# Side-chain swaps in a minibinder against YeiL

The target is the transcriptional regulator YeiL from Clostridia, or possibly one domain of it. Its site is mostly helical, with hydrophobic side chains interspersed with polar and charged ones.

Target sequence: MIIITDNKKLTKYIYDNKIDEIFGKDIIPFAKLLFFNKNEHICRADEKLDYLYFLVEGRAKVYTLLRNGKILSYRFYDSLEVIGDIEFIHQDRANSNIEVIENTYCIGIPIEIIKMNYLNDSSFLKYMCESLANKLKSFSKASSINLLYPLENRVANYLLTNNNETGTYYNFTEMSELLGTSYRHLLRILDKLSKNNTIQKDGNIIQIIDLELLKEMSEDLF

Starting binder, 93 residues: MSRKNKIFVQMYEKIEEAVKLLDESPDNYEEAKKLALEAIDRFLEEEKNSNFYKEIEKMKEIKEKVENGEANLNFLLIAILATLLIAFLKYQQ

Modelled complex:
Amino acid sequence: MIIITDNKKLTKYIYDNKIDEIFGKDIIPFAKLLFFNKNEHICRADEKLDYLYFLVEGRAKVYTLLRNGKILSYRFYDSLEVIGDIEFIHQDRANSNIEVIENTYCIGIPIEIIKMNYLNDSSFLKYMCESLANKLKSFSKASSINLLYPLENRVANYLLTNNNETGTYYNFTEMSELLGTSYRHLLRILDKLSKNNTIQKDGNIIQIIDLELLKEMSEDLF
Amino acid sequence: MSRKNKIFVQMYEKIEEAVKLLDESPDNYEEAKKLALEAIDRFLEEEKNSNFYKEIEKMKEIKEKVENGEANLNFLLIAILATLLIAFLKYQQ
Repeated sequence: MIIITDNKKLTKYIYDNKIDEIFGKDIIPFAKLLFFNKNEHICRADEKLDYLYFLVEGRAKVYTLLRNGKILSYRFYDSLEVIGDIEFIHQDRANSNIEVIENTYCIGIPIEIIKMNYLNDSSFLKYMCESLANKLKSFSKASSINLLYPLENRVANYLLTNNNETGTYYNFTEMSELLGTSYRHLLRILDKLSKNNTIQKDGNIIQIIDLELLKEMSEDLF
Repeated sequence: MSRKNKIFVQMYEKIEEAVKLLDESPDNYEEAKKLALEAIDRFLEEEKNSNFYKEIEKMKEIKEKVENGEANLNFLLIAILATLLIAFLKYQQ
């Protein structure tokens, strides 16, 4: 983690991501611009968090380990995600490991500043509530889909949601984790879709060939 | 949707409504407090035999604070949501 001391860059990220609307402009003197190299951890499980982190550029993976070392749960965070919200609320150490999967910038707000000045601030509390509720709703929807629908339907829906006209790059390890399946099982489904001309797969780039068939395969989801 | 997922969604919807009520007017305090206690009590009943010991203990602590009026109710509502999210993530695995 590197603290970037360029105040113009810090201020630009704050305004571009509306962090001044959450806390007001009085937060700016306390805010830090934090840089993480690819594969660095923002935190590891059981570490004390010094900041509430707002991911403003890049991507992170959040994961929790079971006693046997297997992953209990994971989520990917993109821009405008808040990190450390649960730990802040519970006044506890990190519950999860958070690793950046590309070069990432965060705005860090010191936990002590939030405790001193923002515990009764309606804008901050409303933001936190909305952020947590959205996380729970998103995970609940994804979990229900996994229990009720075959993998093929879930793959079709994922491709429809994430693909563009010219083809899209996929990290298949990431995709298999999100879909609750093995890497090998996912590739078997993708190969099946390629063989029946539903998609064209060129390494990690997928282009939708038969959009109507793919939509039909996803219809049981809604 | 599984029965357990529906229950978590119902609890979070109560908390979202409570936050909205407090944002609309401080006169809604008692209704928001009632919704908070309903969500907590639902969680404690549903999870009484689970191994979510930390989450159960945290919810009991929050319940006491809500009942006694000891903290900002908005912050306690956020604490309920955070506890629900942790328990939900544990349930998914």

Every structure and binding outcome here comes from computation rather than experiment. Each mutant is made from the running best, initially the starting binder, and its swaps carry forward only if it ranks higher. Swaps always name binder residues.

## 1. N72Y and L85W

Binder loop residue N72 hydrogen-bonds to target N120, while L85 in helix 4 nestles among target I86, K135, L136 and F139. This mutant is thought to be less able to bind. The model cannot place it reliably. Tryptophan may overfill leucine's space, but either swap could be responsible.

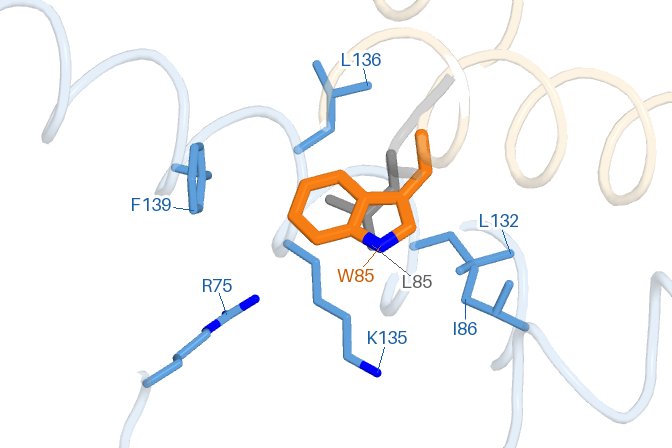
L85W near target I86, K135, L136 and F139, with the old side chain gray, the new one orange and target residues blue. Here and below, any dashes link polar atoms that lie close in one sampled model; only those that persist from model to model count as bonds in the text.

## 2. K58Y

K58, in binder helix 3, rests against target H90. According to the structural model, K58Y leaves binding about the same. Tyrosine keeps that contact and hydrogen-bonds to target D92, while binder N5 loses its hydrogen bond to target S143. The changes may offset each other or simply matter little.

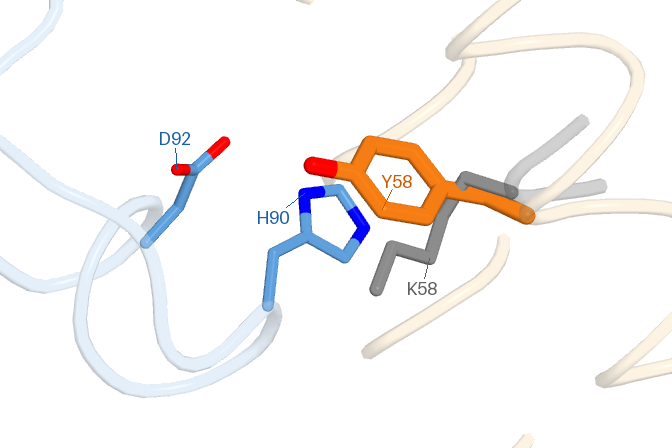
K58Y beside target H90 and D92.

## 3. Q92E

Binder Q92, at the end of helix 4, touches and hydrogen-bonds to target S143. For Q92E, predicted binding is steady. Glutamate stays against the serine, but neither it nor binder N5 hydrogen-bonds there now, suggesting that those bonds contribute little.

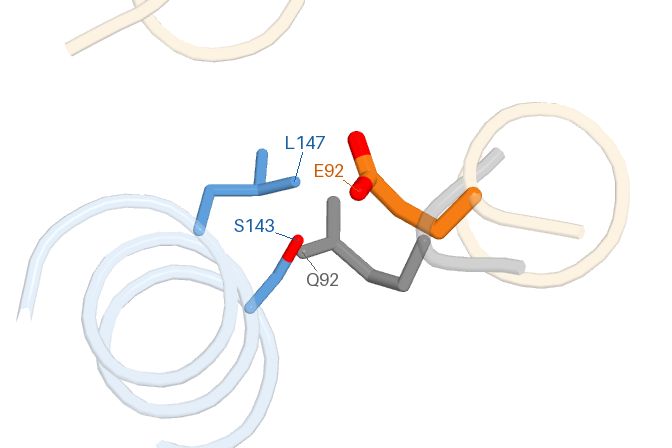
Q92E with target S143 and L147.

## 4. L85D and F88Q

In binder helix 4, L85 meets target I86, K135, L136 and F139, and F88 covers target F139 and S140. Relative to the running best, the pair weakens the modelled association. No dependable bound structure emerges. Polar groups, especially charged aspartate, probably lose favorable contact with water on this largely oily surface, though neither swap is tested alone.

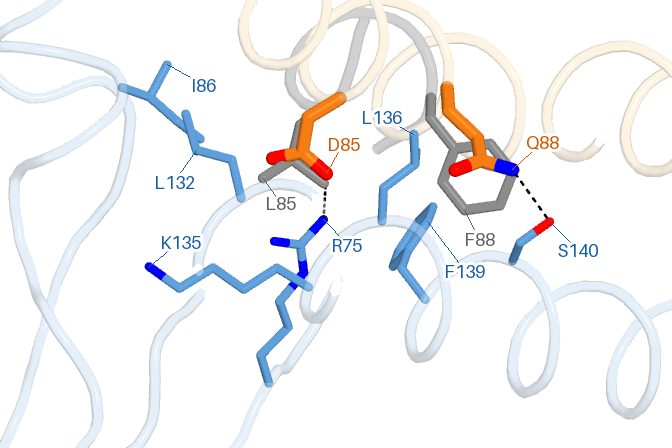
L85D and F88Q among target I86, L136, F139 and S140.

## 5. M1V and L81R

The binder's terminal M1 only grazes target S140 and S144, whereas L81 in helix 4 lies against target C129 and L132. Our model estimates that the swaps diminish binding, and it leaves their contacts uncertain. Arginine is the likelier culprit, since it brings a charge to a hydrophobic patch.

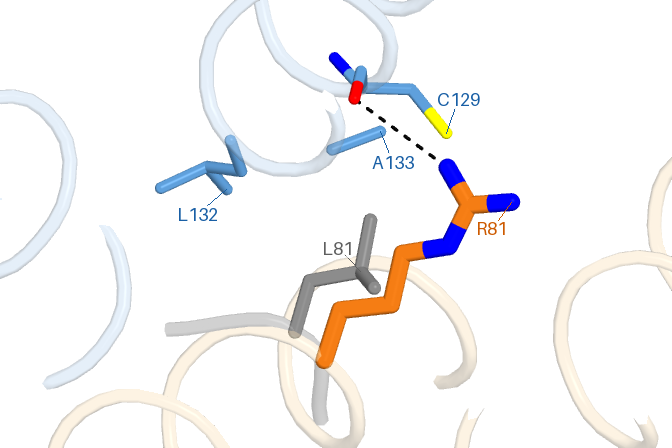
L81R near target C129, L132 and A133.

## 6. V19Y and I86Y

V19 in binder helix 1 touches target C129, and I86 in helix 4 meets the target's own I86. When you put in both tyrosines, predicted affinity holds. Binder Y19 contacts target K126 and C129 and hydrogen-bonds to the backbone of target L125 and K126. Binder Y86 hydrogen-bonds to target N95. These bonds may merely replace bonds to water.

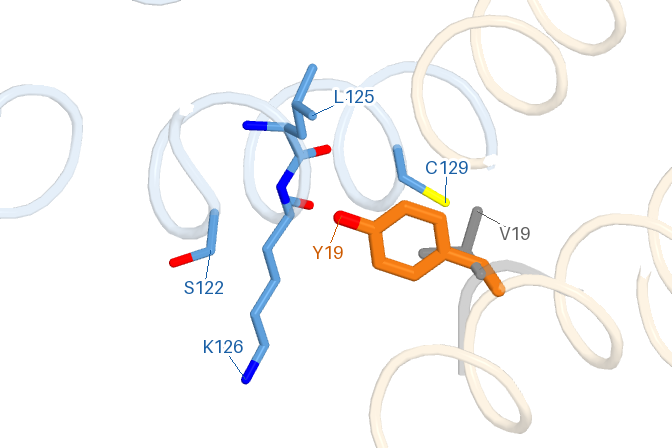
V19Y with target L125, K126 and C129.

## 7. Y12V

Y12, in binder helix 1, lies across target A133, L136 and K137. The Y12V mutant is thought to be far better able to bind, and it becomes the running best. Valine still meets target A133 and L136, and binder F8 now reaches L136 too, although binder N5 loses its hydrogen bond. Removing the bulky ring probably lets the helices fit together more comfortably.

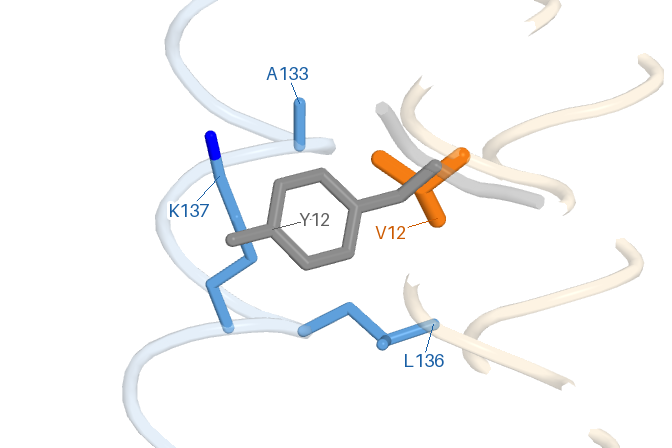
Y12V facing target A133, L136 and K137.

## 8. N5R

In the running best, N5 of helix 1 touches target S140. According to the structural model, N5R decreases binding. Arginine contacts target S143 instead, and binder F8 comes away from target L136. The longer side chain may disturb how helix 1 sits.

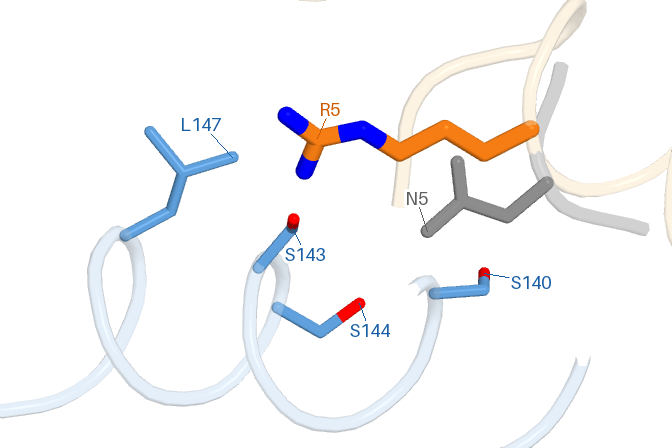
N5R near target S140, S143, S144 and L147.

## 9. L81W and T83Q

Within binder helix 4, L81 meets target C129 and L132, and T83 hydrogen-bonds to target H90. For this pair, predicted binding is far lower. There is no reliable complex to inspect. Crowding by tryptophan and disruption of threonine's hydrogen bonding are both plausible, and this mutant cannot separate them.

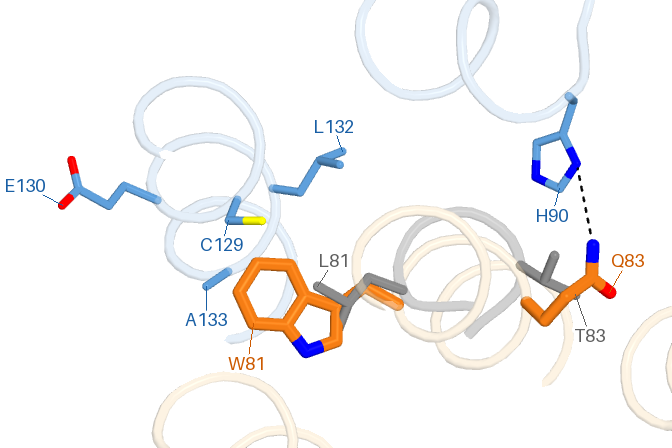
L81W and T83Q with target H90, C129, L132 and A133.

## 10. K58R and N74L

Binder K58 in helix 3 touches target H90, and N74 in helix 4 touches target L125. Relative to the running best, these swaps strengthen the predicted association, so both carry forward. Arginine keeps the histidine contact and forms a salt bridge with target D92. Leucine sits against target L125, now joined by binder F75. Charge pairing and a better hydrophobic match could each contribute.

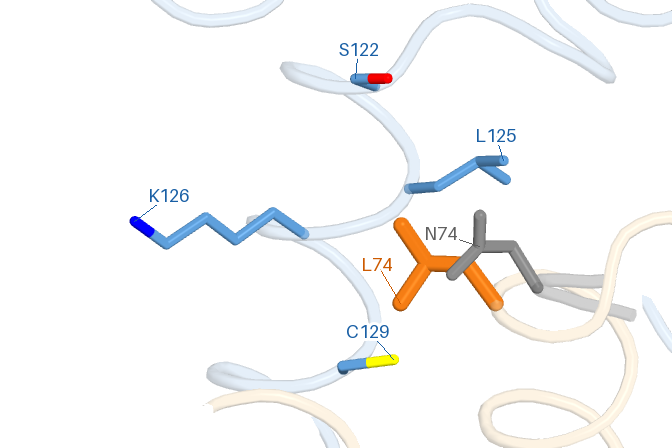
N74L beside target S122, L125, K126 and C129.

## 11. M1H

At the binder's tip, M1 only brushes target S140 and S144. Our model estimates that M1H does not appreciably change binding. Histidine makes no lasting contact with the target, so this position probably lies outside the working interface.

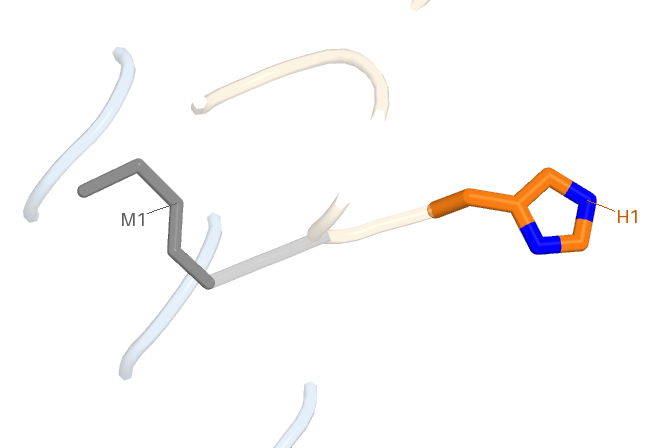
M1H with the old binder overlaid on the new pose and no target residue close enough to draw.

## 12. F8A

F8 in binder helix 1 leans on target L136. When you put F8A into the binder, expected affinity holds. Alanine scarcely reaches that leucine, and binder F88 loses its contact with it too. The ring at position 8 seems dispensable, making its contact an unlikely explanation for the gain from Y12V.

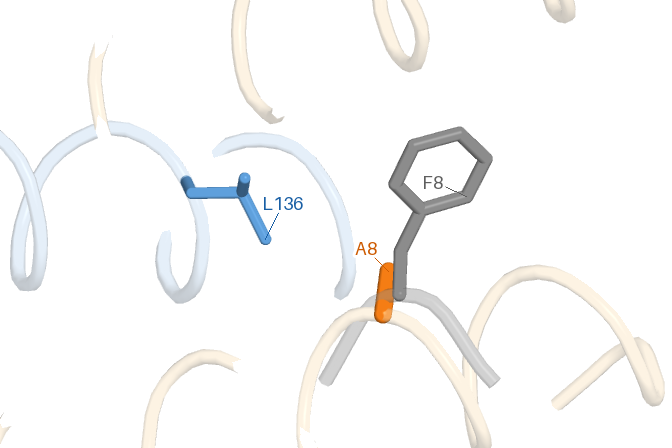
F8A next to target L136.

## 13. I86T

Binder I86, in helix 4, rests on target I86. The I86T mutant is thought to be better able to bind and becomes the running best. Threonine only skims target I86 and H90, and binder F75 loses contact with target L125. The contacts do not explain the gain.

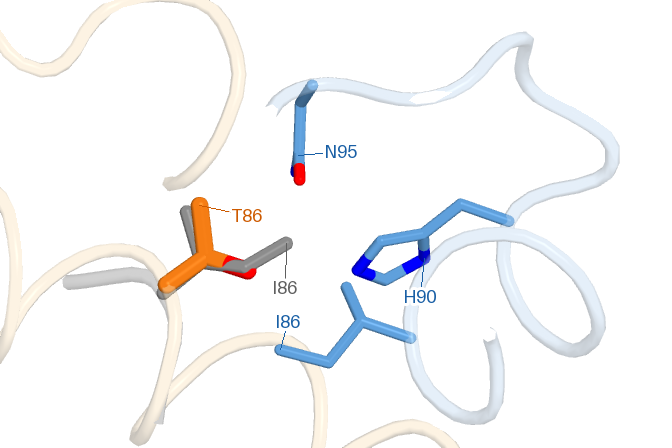
I86T with target I86, H90 and N95.

## 14. I78A

I78 in binder helix 4 contacts target I89, L125, M128 and C129. According to the structural model, I78A increases binding, and the swap is kept. Alanine retains only target I89, but binder L74 now reaches target S122 and K126, and binder F75 regains target L125. Trimming this side chain may let its neighbors settle closer.

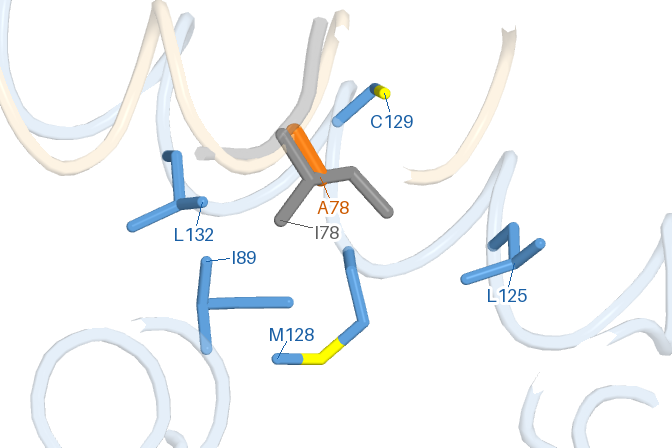
I78A among target I89, L125, M128 and C129.

## 15. V9L

V9 in binder helix 1 hardly reaches target L136, K137 and S140. For V9L, computed binding is steady. Leucine contacts target K137 and S140, but binder V12 loses target K137 and binder L74 loses target K126. The extra reach seems only to trade some contacts for others.

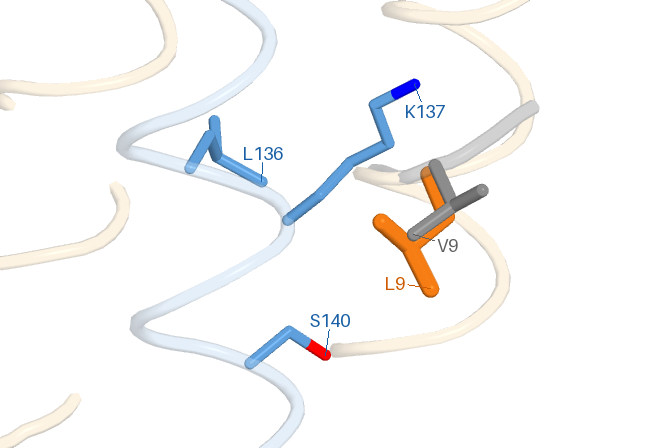
V9L near target L136, K137 and S140.

## 16. L81M

L81 in binder helix 4 now sits against target C129, L132 and A133. Relative to the running best, L81M leaves the modelled association essentially unaltered. Methionine keeps target L132 and A133 while losing C129. A flexible hydrophobic side chain of similar size appears to serve equally well.

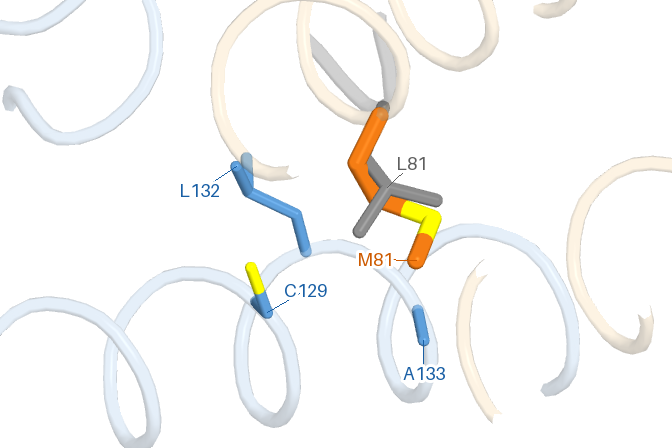
L81M facing target C129, L132 and A133.

## 17. A82L and Q93N

A82 in binder helix 4 is surrounded by target I86, I89, H90 and L132, while the binder's terminal Q93 touches target L72. Our model estimates that the pair greatly diminishes binding. Leucine meets the same partners as alanine, and asparagine only grazes target L66 and L72. Leucine may wedge the surfaces apart, though the loosened terminal contact could also matter.

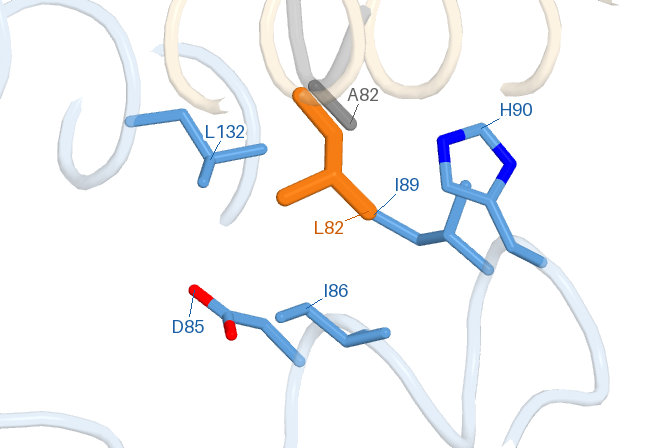
A82L amid target I86, I89, H90 and L132.

## 18. V12T

V12 in binder helix 1 currently contacts target A133, L136 and K137. When you put V12T into the binder, predicted affinity holds, so valine stays. Threonine keeps only target A133. Since it shares valine's branched shape, compactness may matter more here than strict hydrophobicity.

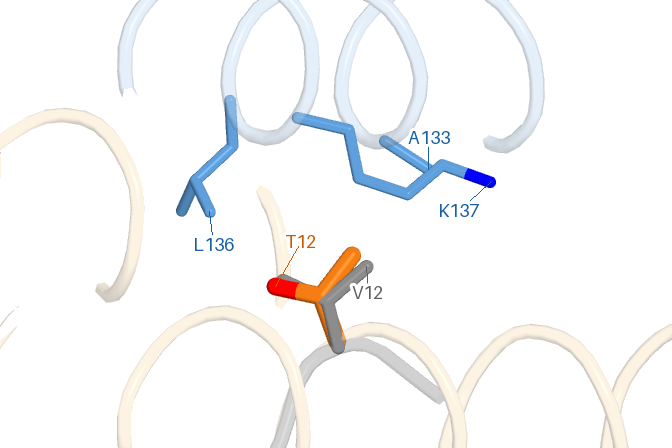
V12T beside target A133, L136 and K137.

## The overall best and what YeiL wants

Mutant 14 ranks highest, carrying Y12V, K58R, N74L, I78A and I86T. It is predicted to bind far better than the start, with a confidently modelled interface.

Final sequence: MSRKNKIFVQMVEKIEEAVKLLDESPDNYEEAKKLALEAIDRFLEEEKNSNFYKEIERMKEIKEKVENGEANLLFLLAAILATLLTAFLKYQQ

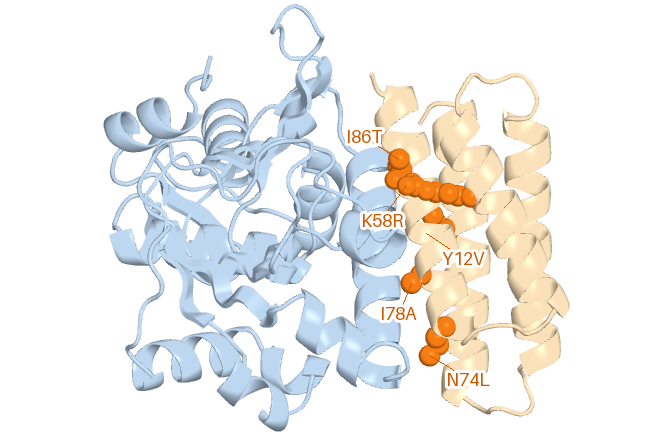
The final complex, with the target pale blue, the binder pale orange and side chains that differ from the start as orange spheres.

The predictions favor a hydrophobic face on binder helix 4. Its L74 and F75 cover target L125, L81 meets target C129 and L132, and L85, F88 and L89 gather around target F139. Leucine and methionine both suit position 81.

They also favor small side chains at several binder positions: valine or threonine at 12, alanine at 78, threonine at 86 and probably alanine at 82. Around this core, the final model pairs complementary charges, with binder K54 and R58 against target D92, binder E16 against target K137, and binder D23 against target K126. No mutant isolates the value of these salt bridges. Binder positions 1, 8, 9 and 92 tolerate the single swaps tried.

The predictions argue against tyrosine at binder position 12 and arginine at 5. More tentatively, because the evidence comes from paired swaps, they disfavor charge or tryptophan at 81 and 85, a polar residue at 88, and added bulk at 82. Overall, they favor a binder that covers YeiL's hydrophobic surface without crowding it.